# Reading a nanobody interface on a Pseudomonas DUF3168 protein

The target, a DUF3168 domain-containing protein from Pseudomonas: MIEKSLIDRLSPLVDGRVYFGVAPVDAAQPRLVIQTVGTTTGFTLAGWDGSSDLAIQLDAWGESFLEALTLAGLAFAAMTTDDADFTTGSADRLADVFENDTKLFSVSWEYTLQP

The starting binder, a nanobody: DVQLVESGGGLVQAGGSLRLSCAASGFTLGDSTMYWGRQAPGKGREWVSGILEGTDATAYASSVKGRFTISRDNAKNTLYLQMNNLKPEDTALYYCVKLAKPFGQTSHKRGDFVYWGQGTQVTVSS

Backbone model:
């Protein structure tokens, strides 16, 4: 299952602090948050092929920009290695975030995956 | 011309150690995110360890954490993998990998992710 594969691949980077959708309000740093951005459908010359690529947003959060950037880079290395559970087709960096209320930084990438 | 040349593989008994080297040319190794991958017979490629450009921050696959250490020597433009307490399941072709573009680039496609070396064989006997 793709979620287990993501957790297994990413958890060592953050001592298990990988969350889907939203992290707890008091989550420790650094942490990773995964959001499903959308599902794309596969097409052939004969039309839709019944497959879907998953697009995820992976947010690397930290207490400094350098901490967030470092985590995002290690996550990128982990995500761009193929294995039997999924392959990554693309990676696109999103705008960096400073969350003023928490003083936390996020460096985020969007990945397309083919389970 | 980006070139990655691995060396240091060989036959070793279980519990032994090897140090792999990856000599890089055509780019400054310290400015690149680098990692080691491996492929065992009949299996897919596995990510082993990585080191982030500019910071020396490292990460490891759970199967090797505590036994393997990635490092680099920027003066020699060389990446290393120290492998301790080797097990038969570590038997694989090991290759170093460079991200094709600097990590700071905003977009990567699958064909543009990585450059690879040819690999060096590690064989761990019981």
């Amino acid at each position: 299952m793709i979620e287990k594969s993501l957790i297994d691949r990413l958890s060592p980077l953050v001592d298990g602090r990988v969350y889907f959708g939203v992290a707890p309000v008091d989550a420790a740093q650094p942490r990773l948050v995964i959001q499903t951005v959308g599902t794309t459908t596969g097409f052939t010359l004969a039309g839709w092929d019944g497959s879907s690529d998953l697009a995820i947003q992976l947010d690397a959060w930290g207490e400094s920009f350098l901490e967030a950037l470092t985590l995002a880079g290690l996550a990128f290395a982990a995500m761009t290695t193929d294995d039997a559970d999924f392959t990554t087709g693309s990676a696109d960096r999103l705008a960096d975030v400073f969350e003023n209320d928490t003083k936390l930084f996020s460096v985020s990438w969007e990945y397309t995956l083919q389970p | 011309d980006v070139q990655l040349v691995e060396s240091g593989g060989g036959l070793v008994q279980a519990g032994g150690s090897l140090r792999l080297s990856c000599a890089a040319s055509g780019f400054t190794l310290g400015d690149s995110t680098m990692y080691w991958g491996r492929q065992a017979p009949g299996k897919g490629r596995e990510w082993v360890s990585g080191i982030l450009e500019g910071t020396d921050a490292t990460a490891y696959a759970s199967s090797v954490k505590g036994r393997f250490t990635i490092s680099r020597d920027n003066a020699k433009n060389t990446l290393y993998l120290q492998m301790n307490n080797l097990k038969p399941e570590d038997t694989a072709l090991y290759y170093c990998v460079k991200l094709a573009k600097p990590f700071g680039q905003t977009s990567h496609k699958r064909g543009d992710f990585v450059y690879w070396g040819q690999g060096t064989q590690v064989t761990v006997s019981s």

The site combines a target helix, including L69, T70, G73, F76 and A77, with a strand running from T87 to R93 and the nearby W109. The binder's CDR1, CDR2 and framework meet the helix, while CDR3 reaches both helix and strand. Numbering is sequential along each chain and follows no antibody scheme.

All structures and binding effects here are computed, and only experiments could confirm them. Each variant is built on and compared with the incumbent, the best design so far.

## The loops over the helix and strand

Q: Is the nanobody predicted to bind worse than the starting design after F to W at position 103?

A: Yes, it is predicted to bind worse. Binder F103 nestles among target L69, A72, G73, F76 and W109, whereas the variant has no reliable placement. The larger ring may overfill this space.

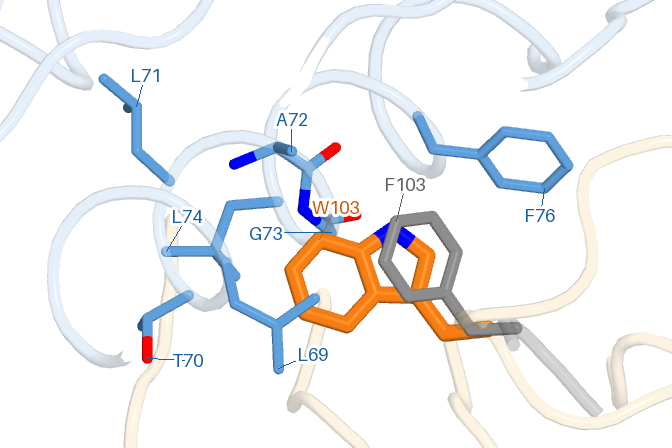
F to W at position 103, overlaid on the earlier pose, with the old side chain gray, the new one orange and target residues, including L69, G73 and F76, blue. Here and below, any dashes link polar atoms that lie close in one sampled model; the description keeps to bonds found in a majority of the models.

Q: Are A to V at position 59 and S to F at position 107, together, affinity-enhancing, affinity-reducing or affinity-neutral?

A: Affinity-reducing, by prediction. Binder A59 grazes target L13 and L74, and binder S107 hydrogen-bonds to target D92. Phenylalanine lacks serine's hydroxyl, but with paired substitutions and no trustworthy structure, neither can take the blame alone.

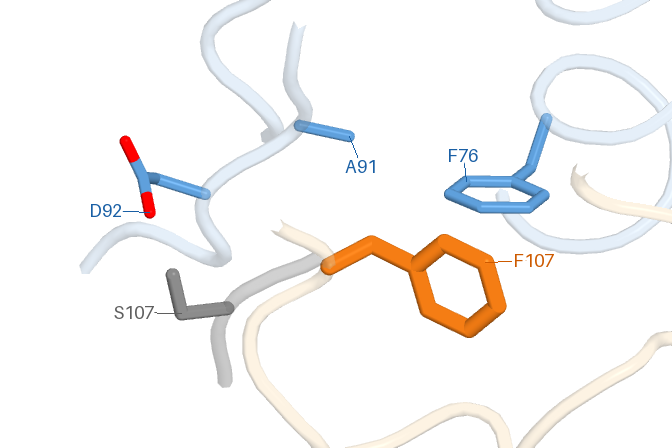
S to F at position 107, beside target F76, A91 and D92.

Q: Would you expect L to D at position 52 to help the binder engage the target?

A: No, it is expected to hinder engagement severely. Binder L52 rests against target T70 and G73, and the variant cannot be placed with confidence. Pressing a carboxylate against this helix probably strips away water without enough compensation.

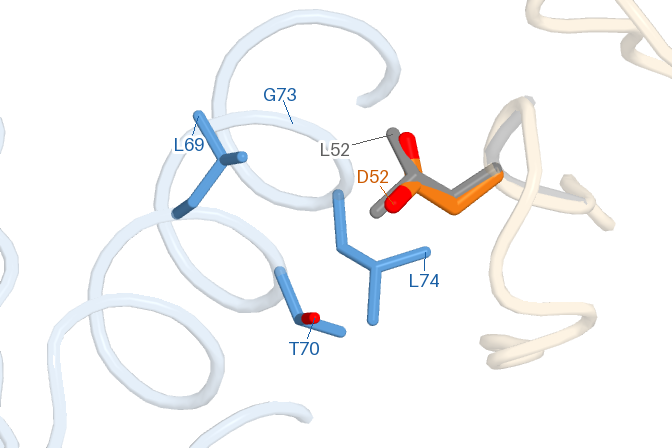
L to D at position 52, overlaid on the earlier pose, with target T70, G73 and L74.

## The strand edge and the CDR2 rim

Q: In the model, does H to I at position 108 tighten or loosen the complex?

A: Neither; modelled binding is about the same, and the starting design remains the incumbent. Both residues lie against target F76 and W109 and share a backbone hydrogen bond with target A91, so histidine's polar ring seems dispensable. Binder A57 also gains contact with target T70.

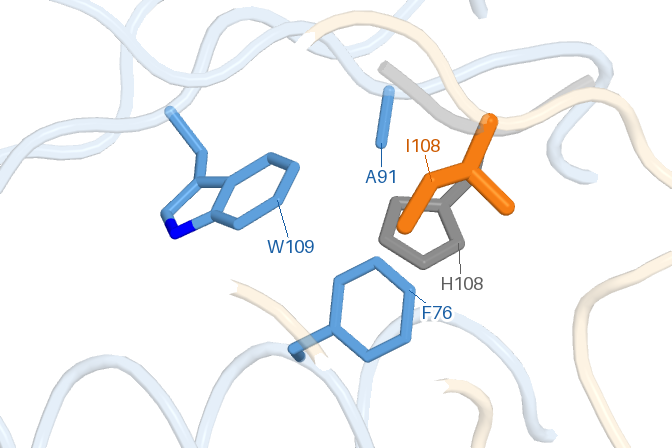
H to I at position 108, with target F76, A91 and W109.

Q: Is predicted binding worse than the incumbent's after H to W at position 108?

A: No, predicted binding is better, and this variant becomes the incumbent. The target partners are still F76, W109 and the A91 backbone, so they alone do not explain the gain. The broad indole may cover the aromatic patch more fully.

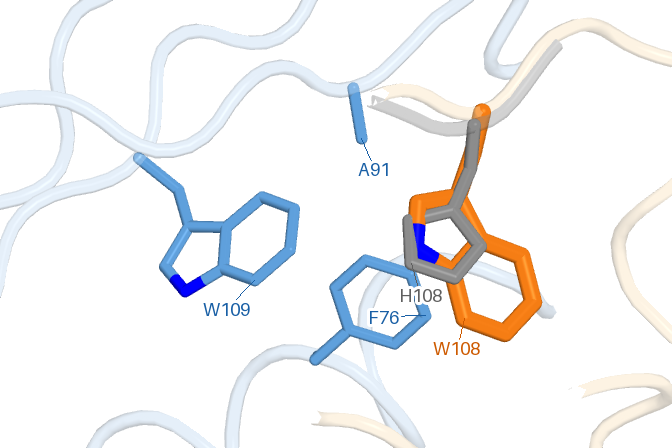
H to W at position 108, with target F76, A91 and W109.

Q: Is A to S at position 57 affinity-enhancing, affinity-reducing or affinity-neutral?

A: Affinity-reducing, in the model. Either residue only brushes target T70 and L74, leaving the loss unexplained. Perhaps the hydroxyl sits near the interface without finding a partner.

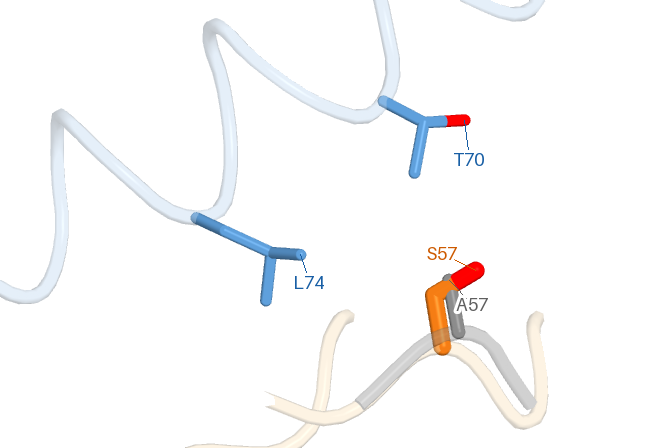
A to S at position 57, near target T70 and L74.

Q: Would you expect K to P at position 109 to help engagement?

A: No, predicted engagement seems unaffected, and lysine stays. Both residues skim target G89 and S90. Binder W108 gains packing against target A91, while binder R110 loses its links to target D82, T87 and T88. Why those losses cost so little is unclear.

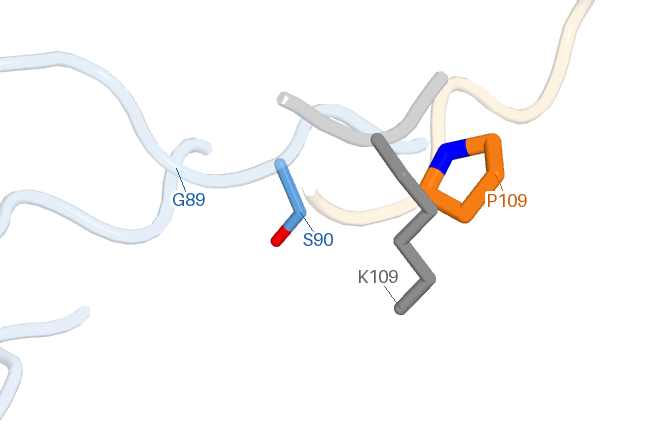
K to P at binder position 109, near target G89 and S90.

## CDR3 between helix and strand

Q: In the model, does L to V at position 99 tighten or loosen the complex?

A: It loosens the modelled complex greatly. Binder L99 leans on target F76, and with valine no dependable arrangement emerges. A shorter side chain that branches next to the backbone may fit that ring poorly.

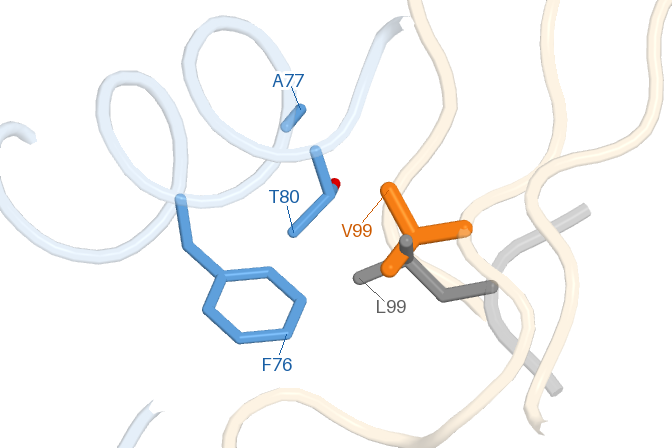
L to V at position 99, with target F76, A77 and T80.

Q: Is predicted binding worse than the incumbent's after R to P at position 110?

A: Yes, predicted binding is far worse, and the placement becomes uncertain. Binder R110 forms a salt bridge with target D82, lies along target T87 and G89, and hydrogen-bonds to the target backbone at T88 and G89. Proline lacks both the charge and a backbone NH, which plausibly undoes this network.

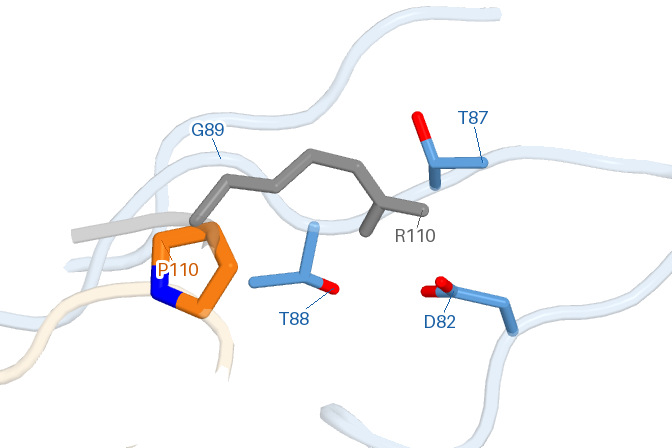
R to P at position 110, with target D82, T87, T88 and G89.

Q: Is W to F at position 108 affinity-enhancing, affinity-reducing or affinity-neutral?

A: Affinity-reducing, as computed. Phenylalanine keeps the contacts with target F76, W109 and A91, but binder T106 stops packing against target R93. Tryptophan's advantage may lie in its surface area, since another aromatic ring does not match it.

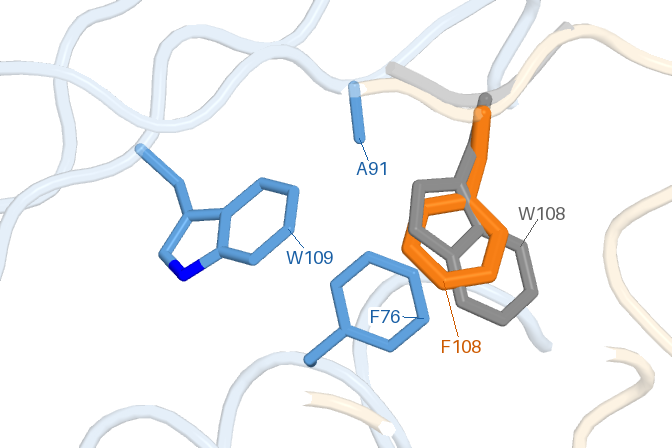
W to F at position 108, with target F76, A91 and W109.

Q: Would you expect F to L at position 103, together with V to L at position 114, to help engagement?

A: Yes, the pair is predicted to help, and both enter the incumbent. Binder F103 lies against target A72, G73, F76 and W109; its replacement meets target L69 and makes a backbone hydrogen bond to target R93. Binder V114 hardly reaches target T80, whereas L114 settles against target A77.

Elsewhere, binder W47 trades target L13 for packing and a hydrogen bond at A77, binder L52 gains target L69, and binder T106 loses packing with target R93. The hydrophobic surfaces may mesh better, but neither substitution can be credited alone.

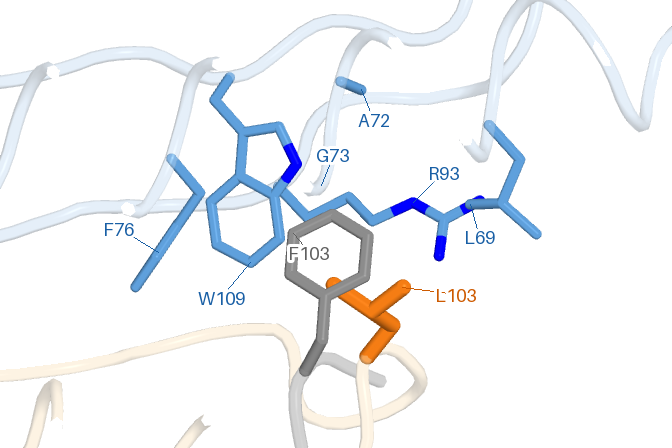
F to L at position 103, with target L69, G73, F76, R93 and W109.

## CDR2 beside target L66 and T70

Q: On this incumbent, does A to S at position 57 tighten or loosen the modelled complex?

A: It tightens the modelled complex and is carried forward. Binder A57 now touches target L66; serine keeps that contact and adds a hydrogen bond to target T70. The same substitution loses ground earlier, so the intervening pair has probably brought a partner within the hydroxyl's reach.

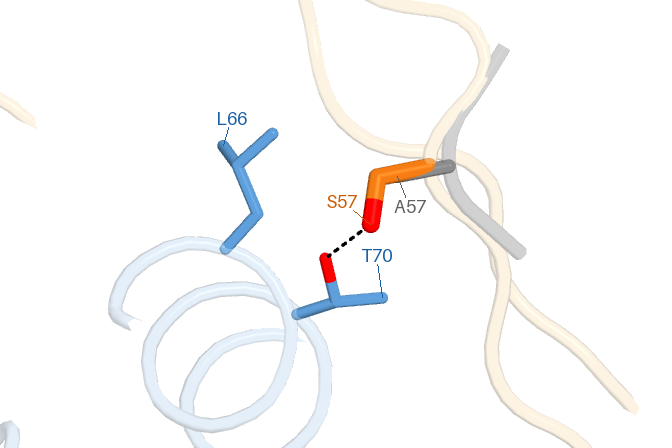
A to S at position 57, with target L66 and T70.

Q: Is predicted binding worse than the incumbent's after S to R at position 57?

A: Yes, predicted binding is worse. Arginine spreads over target L66, E67 and T70 but gives up the hydrogen bond to T70, and binder W47 loses its bond to target T81. Binder A59 gains target L74 and binder S62 bonds to target D15, apparently without repaying those losses.

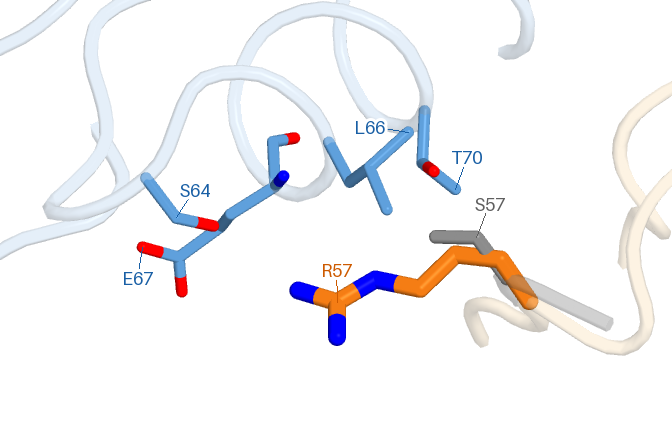
S to R at position 57, with target L66, E67 and T70.

## The helical face and its neighbouring strand

Q: Is F to Q at position 113 affinity-enhancing, affinity-reducing or affinity-neutral?

A: Strongly affinity-reducing, by prediction. Binder F113 bridges the target's helix, at F76 and T80, and its strand, at T88 and S90. Glutamine holds no lasting contact, and the binder shifts: its Y35 leaves target G73 and L74 and bonds to target T81. The nonpolar ring probably helps seat the whole nanobody.

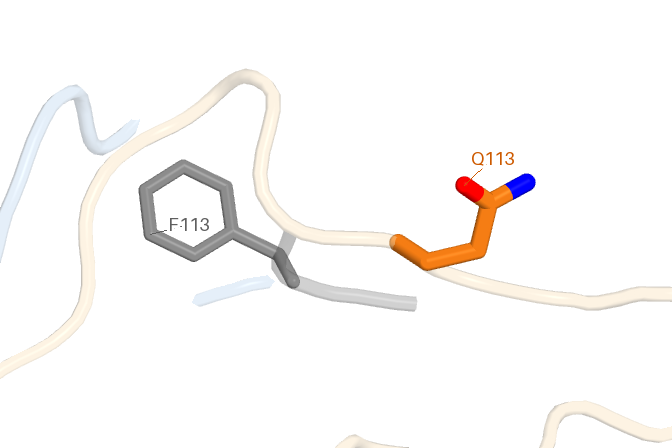
F to Q at position 113, with the old binder overlaid on the new pose and no target residue close enough to draw.

Q: Would you expect L to I at position 99 to help engagement?

A: No, it is expected to hinder engagement severely. Leucine contacts target F76, while its isomer yields no convincing complex. Isoleucine and valine both branch at the beta carbon, which suggests that this position needs leucine's shape as well as its hydrophobicity.

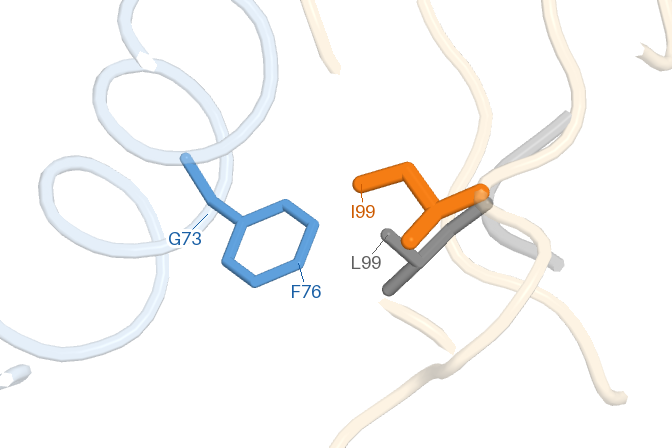
L to I at position 99, overlaid on the earlier pose, with target G73 and F76.

Q: In the model, does A to I at position 59 tighten or loosen the complex?

A: It tightens the modelled complex, giving a new incumbent. Alanine scarcely reaches target T70 and L74, while isoleucine presses against both and target L71. The extra hydrocarbon probably fills a gap over the helix. The earlier valine here comes paired with another substitution, so it is no counterexample.

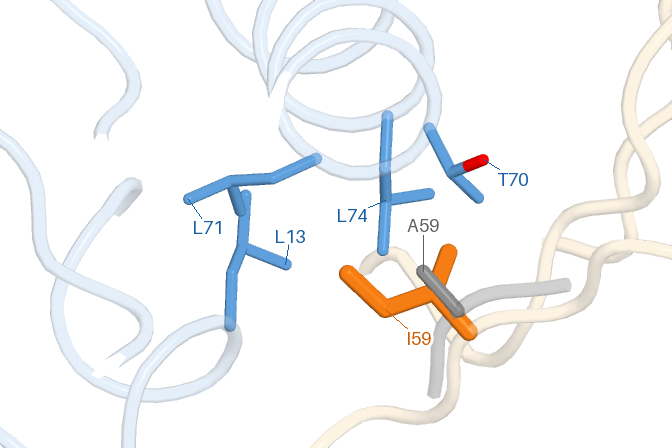
A to I at position 59, with target L13, T70, L71 and L74.

Q: Is predicted binding worse than the incumbent's after L to G at position 52?

A: Yes, predicted binding is worse. Leucine now covers target L66 and L69, whereas glycine merely grazes target T70. Binder T33 gains target G73 and L74, but binder Y35 loses its hold on G73 and binder R45 leaves target T81. The rearrangement seemingly cannot replace leucine's nonpolar bulk.

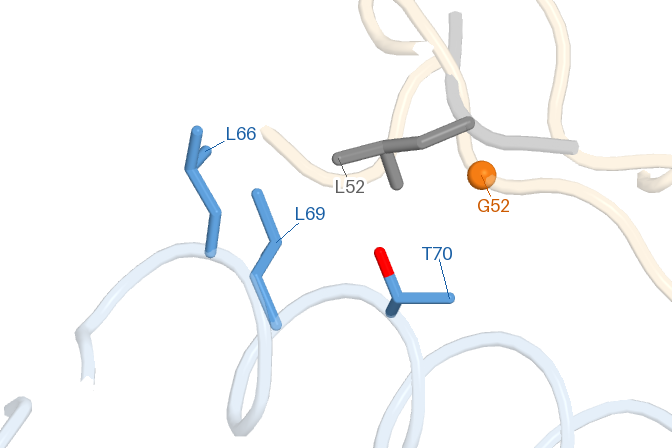
L to G at position 52, with target L66, L69 and T70.

Q: Is R to W at position 110 affinity-enhancing, affinity-reducing or affinity-neutral?

A: Strongly affinity-reducing, in the model. Tryptophan keeps the packing against target T87 and G89 and the backbone pairing, but loses the salt bridge to target D82 and the bond to target T88. Proline at binder position 109 removes those links at little cost, so more is probably involved. The bulky ring may disturb the wider fit, since binder Y35 and W47 lose their hydrogen bonds to the helix backbone.

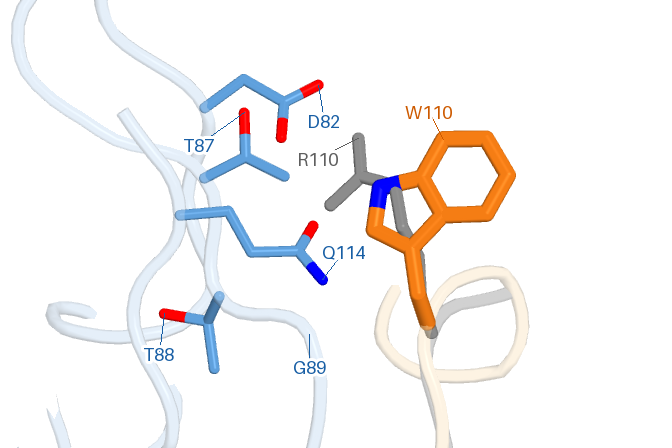
R to W at position 110, with target D82, T87, T88, G89 and Q114.

## The whole interface

The best design overall: DVQLVESGGGLVQAGGSLRLSCAASGFTLGDSTMYWGRQAPGKGREWVSGILEGTDSTIYASSVKGRFTISRDNAKNTLYLQMNNLKPEDTALYYCVKLAKPLGQTSWKRGDFLYWGQGTQVTVSS

It carries A to S at position 57, A to I at position 59, F to L at position 103, H to W at position 108 and V to L at position 114. It is predicted to bind far better than the start, with a confidently modelled interface.

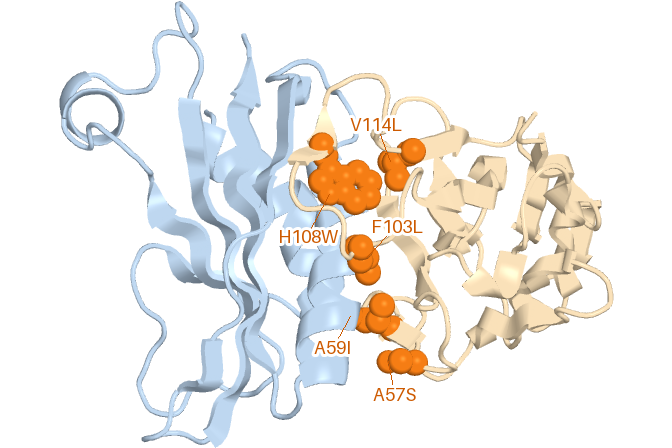
The final complex, with the target pale blue, the binder pale orange and side chains that differ from the start as orange spheres.

The predictions favor a binder that surrounds target F76 with well-fitted hydrophobic side chains: leucine at position 99, tryptophan at 108 and phenylalanine at 113. Along the target strand, they favor backbone pairing through binder positions 106, 108 and 110, with arginine at 110 reaching target D82. Leucines at binder positions 103 and 114 are supported as a pair.

Over the helix, they favor aliphatic bulk from binder L52 and I59, and serine at position 57 provided it can hydrogen-bond to target T70. They disfavor beta-branching at binder position 99, aspartate or glycine at 52, arginine at 57, tryptophan at 103, proline or tryptophan at 110, and polar glutamine in place of the ring at 113.